The target is a ribosomal protein L7/L12 C-terminal domain-containing protein from Parvularculaceae; the sequence shown may be one domain of it.

Target sequence: MFDFDPTGGWLALAAVAYVAFMIGRMSAAKGETAGEREMRRMQEEQAAEDAFASLSPSVQADVDQLLAEKKIIEAVKVIRENTGKGLKESKDVVDQRRKQFAS

Starting binder, a minibinder of 85 residues: SIPGLIADRAATAALDVAVDPNIPIEEKQVRVKGYSDLFKKNQALAKKQGVADKEMESIDSLGPIMQDIVDYVNRKAEEEAAANQ

In silico complex, binder last:
Amino acid sequence: MFDFDPTGGWLALAAVAYVAFMIGRMSAAKGETAGEREMRRMQEEQAAEDAFASLSPSVQADVDQLLAEKKIIEAVKVIRENTGKGLKESKDVVDQRRKQFAS
Amino acid sequence: SIPGLIADRAATAALDVAVDPNIPIEEKQVRVKGYSDLFKKNQALAKKQGVADKEMESIDSLGPIMQDIVDYVNRKAEEEAAANQ
């Protein structure tokens, strides 16, 4: 490990911060009020809208065409490939876009 | 949590298999079934371990898309079997 720059203090600090963050999130999520849950869902919806808006017009058109054809699986793949987001986040983008079609 | 990560990875792998044009449909069925079983196992483990409500909700939200992937592959297999008769 001679070529490795051991920033052990930084890694330890990051680990402590991560654990403290996870403990706080677990406690808040476990005792989440209806208002807190609603705010979280609104934030997730906004993030999904922003992610779709960030796609090029050609990718947006491809996704909309897939959704019109009820090809949800393919739409999720296109979103994931073009945003780099995980499966859950990519499904959220597709779900939010489908809601916009319905309105 | 580790079961939540594995559940997410299983559903993602299933999607990648299902939409890959170079994988024969019978292989898709086998691999997607395996990933579906792995997803369900780790979803159950996450629930047993008592992960936070937000994480459990996130894992559970993958259930419908995992099922859609299974249904898609099975439908394609039926279409190919019918075409071969």

The structures described here, and the gains, losses and ties alike, are all computational estimates, not measurements.

The first design carried one substitution, A52S, in a loop of the binder. It scored about level with the starting design, so A52 was kept. Neither the alanine nor the serine had a steady contact with the target, which fits the flat result: swapping one small side chain for another matters little where nothing is being touched. The binder's E57 did come close to the target's E32, a pairing of like charges, but without a visible cost.

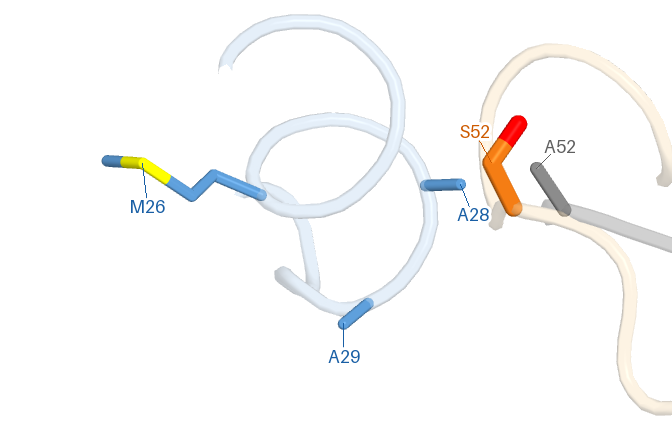
Close-up of A52S, with the old side chain in gray, the new one in orange and the target's M26, A28 and A29 in blue. Here and below, any dashes link polar atoms that lie close in one sampled model; the text follows the consensus of the predictions, so the two can differ.

Next came T12W, in the binder's first helix, again made on the starting design. It is predicted to bind far more weakly, and T12 stayed. The threonine had only light contact with the target's R80 and L87. With tryptophan there, the model no longer placed the binder dependably, so no new contacts can be read. A likely reason is size: tryptophan is much bulkier than threonine, and the space beside R80 and L87 may not admit it.

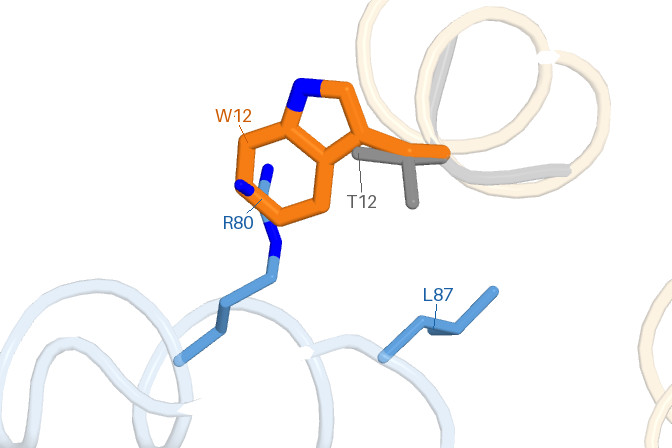
Close-up of T12W, laid onto the earlier design's pose, with the target's R80 and L87.

Two substitutions were then made together, D8I in helix 1 and Y72R in helix 3. Computed binding fell sharply, and neither was kept. Before the change, D8 lightly touched the target's K88 and Y72 lightly touched its E74. Afterward the binder's placement was not reliable. Losing an acid near a lysine could hurt, but an arginine near E74 would seem well matched in charge, so the contacts do not explain the size of the loss, nor can it be assigned to either substitution.

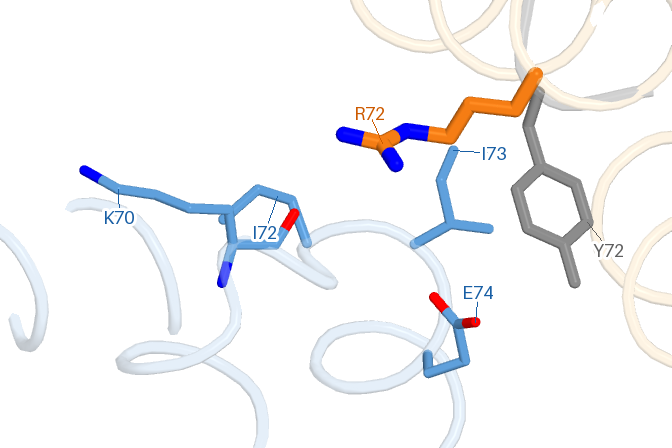
Close-up of Y72R, laid onto the earlier design's pose, with the target's K70, I72, I73 and E74.

In the following design, I65F changed the middle of helix 3. This one is predicted to bind more tightly than the starting design, and it became the best design so far. I65 had rested against the target's L87 and K91; F65 kept both and added I73 and V76. The larger, aromatic side chain probably helps by covering more of this greasy patch. Elsewhere, the binder's D53 gained a hydrogen bond to the backbone of the target's E32, while I69 lost its contact with I73.

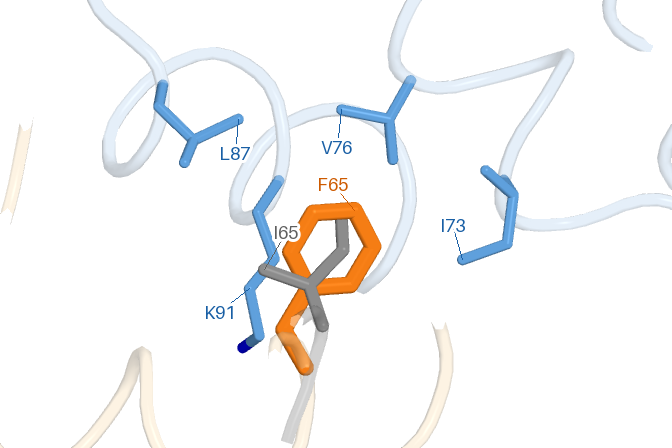
Close-up of I65F with the target's I73, V76, L87 and K91.

With F65 in place, A52S was tried again, now alongside S58F in helix 3. The pair scored below the best design so far and was set aside. A52 had by this point been touching the target's K30, and S52 lost that contact. F58 made firmer contact with K88 than S58 had, yet D53 lost its hydrogen bond to the backbone of E32. The added bulk against K88 evidently did not make up for the rest, though the pair cannot be separated here.

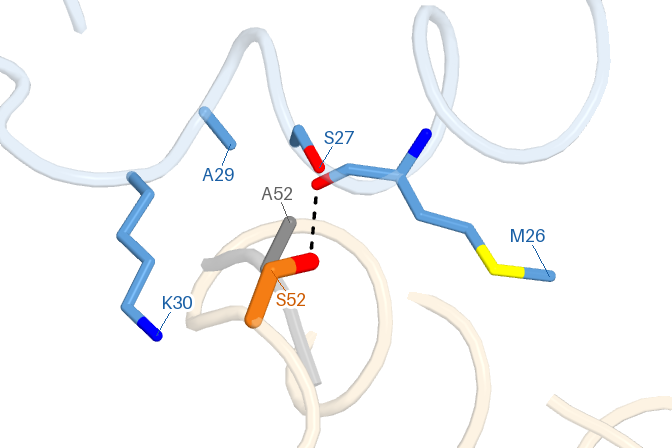
Close-up of A52S with the target's M26, S27, A29 and K30.

L62V, also in helix 3, shortened a side chain that lay against the target's L87 and K88. Computed binding went down, and L62 was retained. The valine still touched K88 but no longer reached L87. Since both residues are nonpolar, the likeliest cause is the smaller size of valine, which gives up contact with a greasy partner.

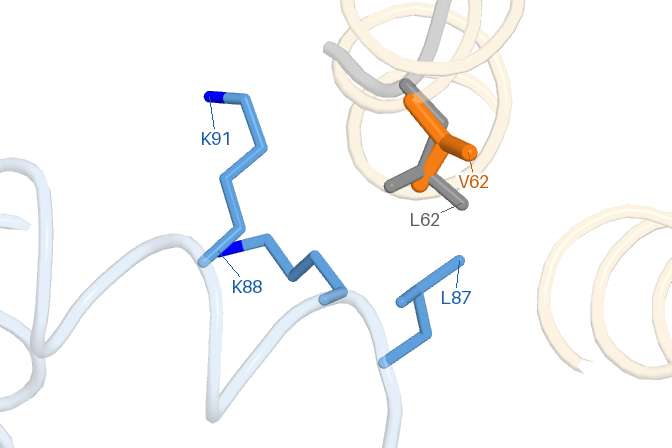
Close-up of L62V with the target's L87, K88 and K91.

S58E put an acid where S58 had lightly touched the target's K88. A predicted loss followed, and the serine remained. On charge alone, glutamate beside lysine looks promising, and E58 did lie against K88, but no salt bridge was modelled. The new acid also sat near the target's E44, an unfavorable like-charge pairing that may account for part of the loss. D53 again lost its hydrogen bond to the backbone of E32, although I69 regained contact with I73.

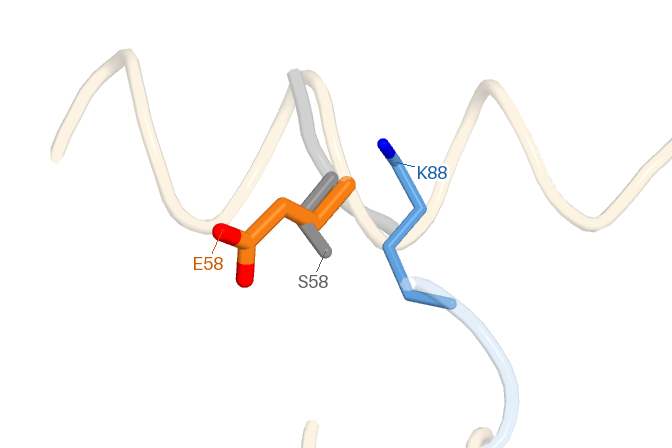
Close-up of S58E with the target's K88.

I25V, in helix 2, was combined with A52S. The design came out about even with the best so far, and neither substitution was carried forward. Position 25 had no steady contact with the target before or after. At position 52, the contact with K30 became lighter when serine replaced alanine. Small changes at or beyond the edge of the interface would be expected to do little, as seen here.

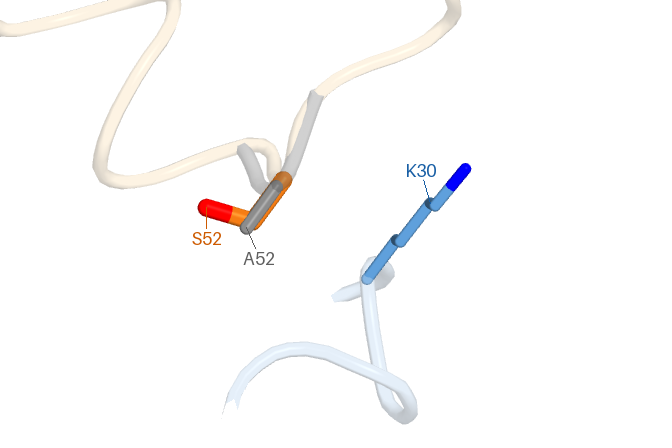
Close-up of A52S, with the old binder laid onto the new pose, and the target's K30.

Three substitutions came next: L15F in helix 1, together with A52S and S58F. This design is predicted to bind more tightly, and all three were carried forward. L15 had touched the target's I73; F15 instead reached V76, K77, R80 and L87. F58 lay against K88, S52 touched K30 only lightly, and the binder's Y72 lost a hydrogen bond to E74. Because A52S and S58F without L15F had scored lower on the same background, the improvement appears to depend on F15, plausibly through the broader contact of its larger ring.

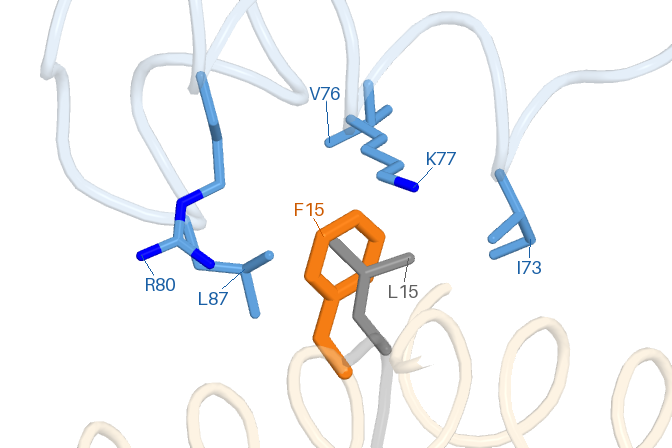
Close-up of L15F with the target's I73, V76, K77, R80 and L87.

E57R reversed a charge in helix 3. The result was weaker predicted binding, and E57 was kept. The glutamate had formed a salt bridge with the target's R40 while sitting near E32, a like charge. The arginine reversed both relationships, pairing with E32 but crowding R40. In addition, D53 lost its salt bridge with R37 and its contact with G31, and K54 lost its contact with R40. A positive side chain probably suits this arginine-rich part of the target poorly.

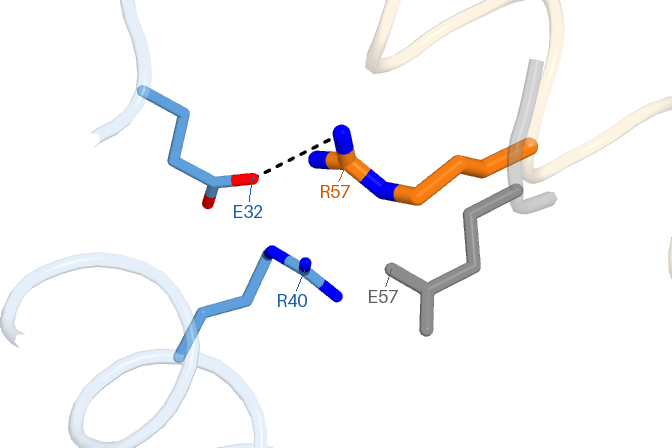
Close-up of E57R with the target's E32 and R40.

I25V was then tested alone. Its score was essentially unchanged from the best design so far, and I25 stayed. Neither isoleucine nor valine made steady contact with the target, so a neutral result is unsurprising. The model did show L62 losing contact with L87, but without an appreciable change in the score.

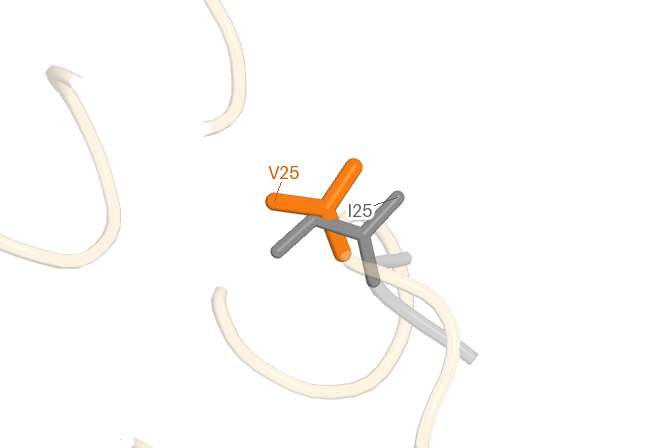
Close-up of I25V, where no target residue is close enough to be drawn.

Another triple followed: S52A in the loop, with L62R and I69V in helix 3. It scored far below the best design so far, and all three were dropped. L62 had been resting on the target's L87 and K88, while S52 and I69 had only light contacts, with K30 and I73. No dependable placement was predicted afterward. Arginine in place of leucine would bring a positive charge toward K88 and remove a greasy side chain from L87, so L62R is a reasonable suspect, but the three were not tested apart.

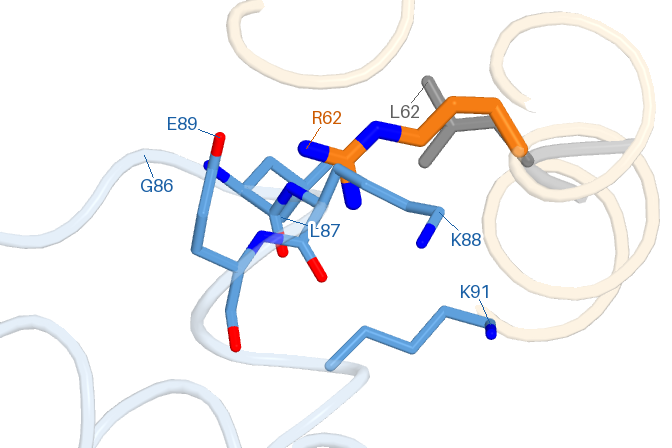
Close-up of L62R, laid onto the earlier design's pose, with the target's G86, L87, K88, E89 and K91.

T12I in helix 1 was paired with K54S in helix 3. Predicted binding dropped by a large margin, and both were rejected. I12 gained contact with the target's L87, and S54 exchanged K54's contact with R40 for a hydrogen bond to E32. The binder, however, shifted on the target, and D53 lost both its salt bridge with R37 and its contact with G31. New contacts at D68 with I73 and at R75 with E74 did not compensate. Which substitution caused the shift is unknown.

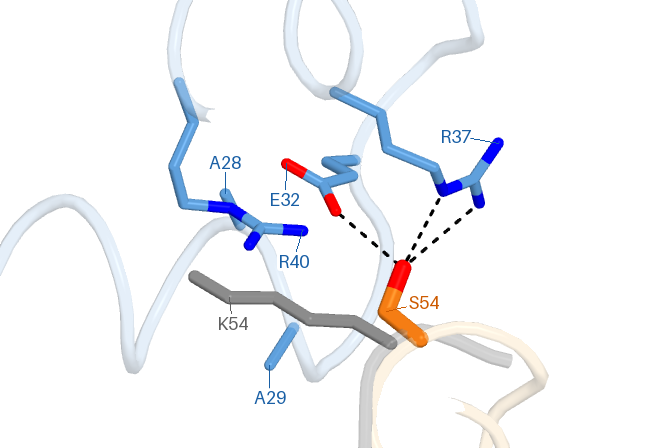
Close-up of K54S, with the old binder laid onto the new pose, and the target's A28, A29, E32, R37 and R40.

F15V returned position 15 to a small aliphatic side chain. Computed binding went down steeply, and F15 was kept. The phenylalanine had covered V76, K77, R80 and L87 on the target; the valine touched only I73. Several contacts appeared nearby, including a salt bridge between the binder's D16 and K77, but D53 lost its salt bridge with R37. The smaller side chain most likely leaves too much of the surface uncovered.

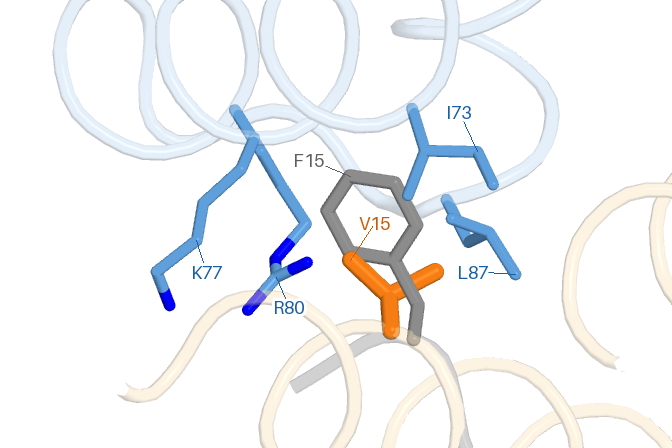
Close-up of F15V, with the old binder laid onto the new pose, and the target's I73, K77, R80 and L87.

Both substitutions in the next design lay in helix 3: E57D and F65Q. It is predicted to bind more weakly, and neither was adopted. D57 kept the salt bridge with the target's R40 and added one with R37, so its charge pairing was not obviously harmed. Q65 held on to L87 and K91 but lost I73 and V76. Replacing an aromatic side chain with a polar one against those greasy residues is the likelier source of the loss, though the two were made together.

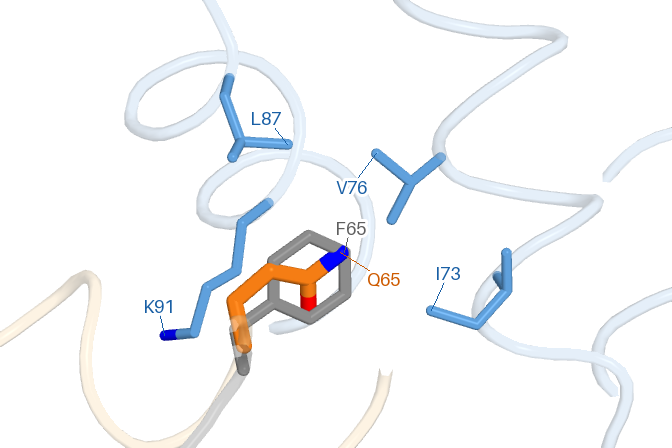
Close-up of F65Q with the target's I73, V76, L87 and K91.

F15H, in helix 1, was then joined with K54A, in helix 3. The design scores above its predecessor, and both substitutions were carried forward. H15 still lay against the target's V76, K77 and L87, and added hydrogen bonds to R80 and to the backbone of I73. A54 kept contact with R40, now without K54's like charge, and Y72 regained its hydrogen bond to E74. Histidine's mix of aromatic and polar character may help here, as may the removal of a positive charge beside R40; the pair does not show which matters more.

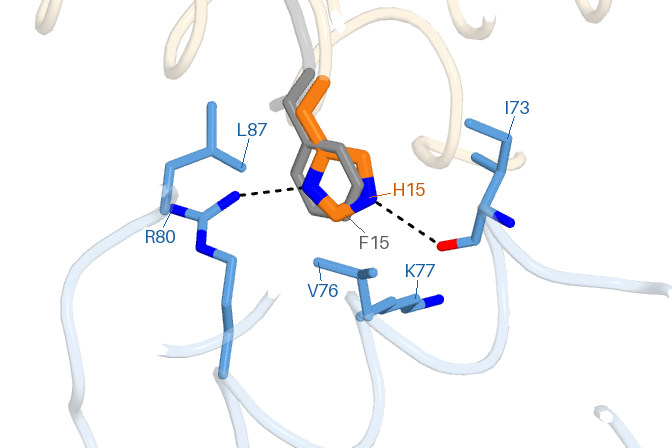
Close-up of F15H with the target's I73, V76, K77, R80 and L87.

G50R, in the loop, and D53N, in helix 3, were made together. No real change in predicted binding resulted, and the best design so far stood. G50's light contact with K30 disappeared. D53 had bonded to the backbone of E32 and formed a salt bridge with R37; N53, lacking the charge, only grazed E32. E57 picked up a salt bridge with R37, which may have offset that loss.

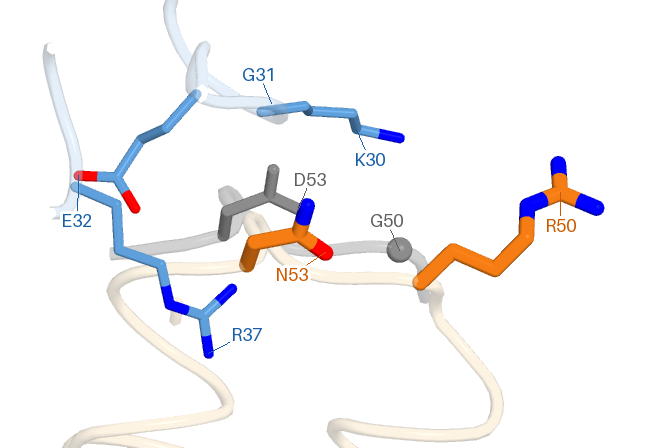
Close-up of D53N and G50R with the target's K30, G31, E32 and R37.

H15F, S61D and D68A were combined next, one in helix 1 and two in helix 3. The score was about equal to that of the best design so far, and none was kept. F15 lost H15's hydrogen bonds but kept its broad contact and touched R80. D61 formed salt bridges with the target's R41 and K88, as an acid near two basic residues might. A68, like D68, touched I73 only lightly. D53 lost its salt bridge with R37 while E57 gained one, and Y72 lost its bond to E74. Gains and losses may have cancelled.

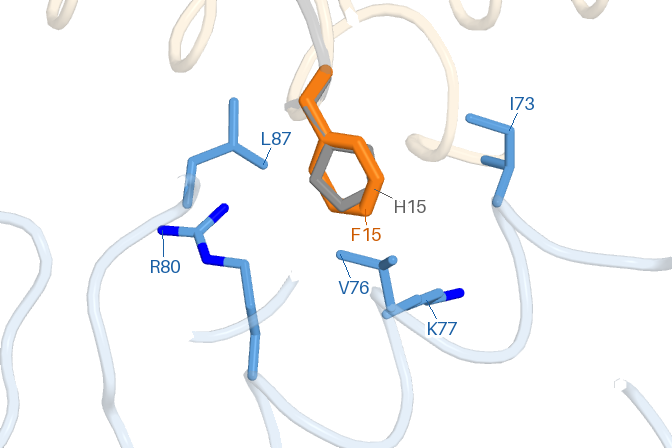
Close-up of H15F, with the old binder laid onto the new pose, and the target's I73, V76, K77, R80 and L87.

S52E, in the loop, was paired with E57K, in helix 3. A large predicted loss followed, and both were discarded. E57 had formed salt bridges with the target's R40 and R41; K57 had no steady contact at all, and neither did E52. D53's salt bridge with R37 and A54's contact with R40 also vanished. Placing a positive charge opposite arginines is the probable main fault, although S52E was present too.

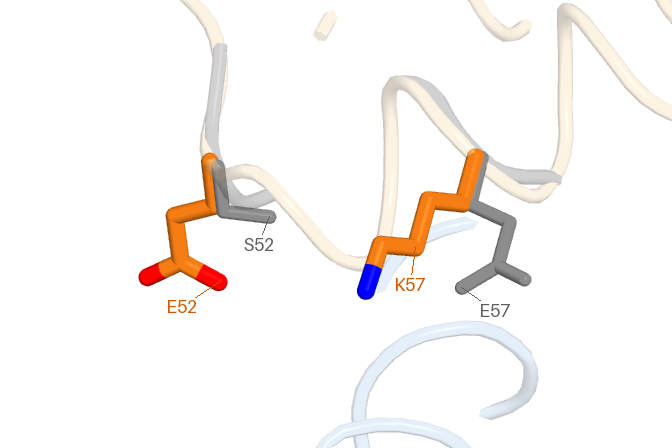
Close-up of E57K and S52E, with the old binder laid onto the new pose, where no target residue is close enough to be drawn.

The overall best was therefore the design that brought in F15H and K54A. Relative to the start it carries L15H, A52S, K54A, S58F and I65F, and it is predicted to bind far more tightly.

Final binder: SIPGLIADRAATAAHDVAVDPNIPIEEKQVRVKGYSDLFKKNQALAKKQGVSDAEMEFIDSLGPFMQDIVDYVNRKAEEEAAANQ

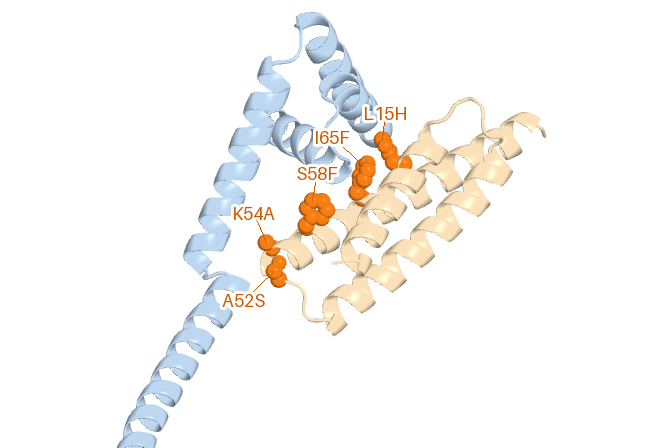
The whole final complex, with the target in pale blue, the binder in pale orange and the side chains that differ from the start as orange spheres.

The predictions favor a binder that covers the target's greasy patch of I73, V76 and L87 while placing acids against its arginines. Position 65 does best with a large aromatic side chain: phenylalanine improved on isoleucine, and glutamine appeared in a weaker design. Position 15 also wants breadth. Phenylalanine and histidine both served, valine did not, and the choice between the two aromatics remains open because histidine was never tested alone. Position 62 favors leucine over the shorter valine, and arginine there is suspect.

Position 57 should stay acidic, facing R40 and R41; both designs with a positive residue there scored lower. An acid at 53 often pairs with R37, but asparagine was tolerated in combination, so that charge looks helpful rather than essential. At 54, alanine was compatible with the best result, while serine appeared only in a poor design that also altered position 12. Position 12 itself is best left as threonine, since tryptophan alone was very costly. Position 58 is less settled: glutamate scored lower, and phenylalanine succeeded only alongside a larger side chain at 15. Conservative changes at 25 and from alanine to serine at 52 made little difference, so the predictions offer little reason to spend effort there.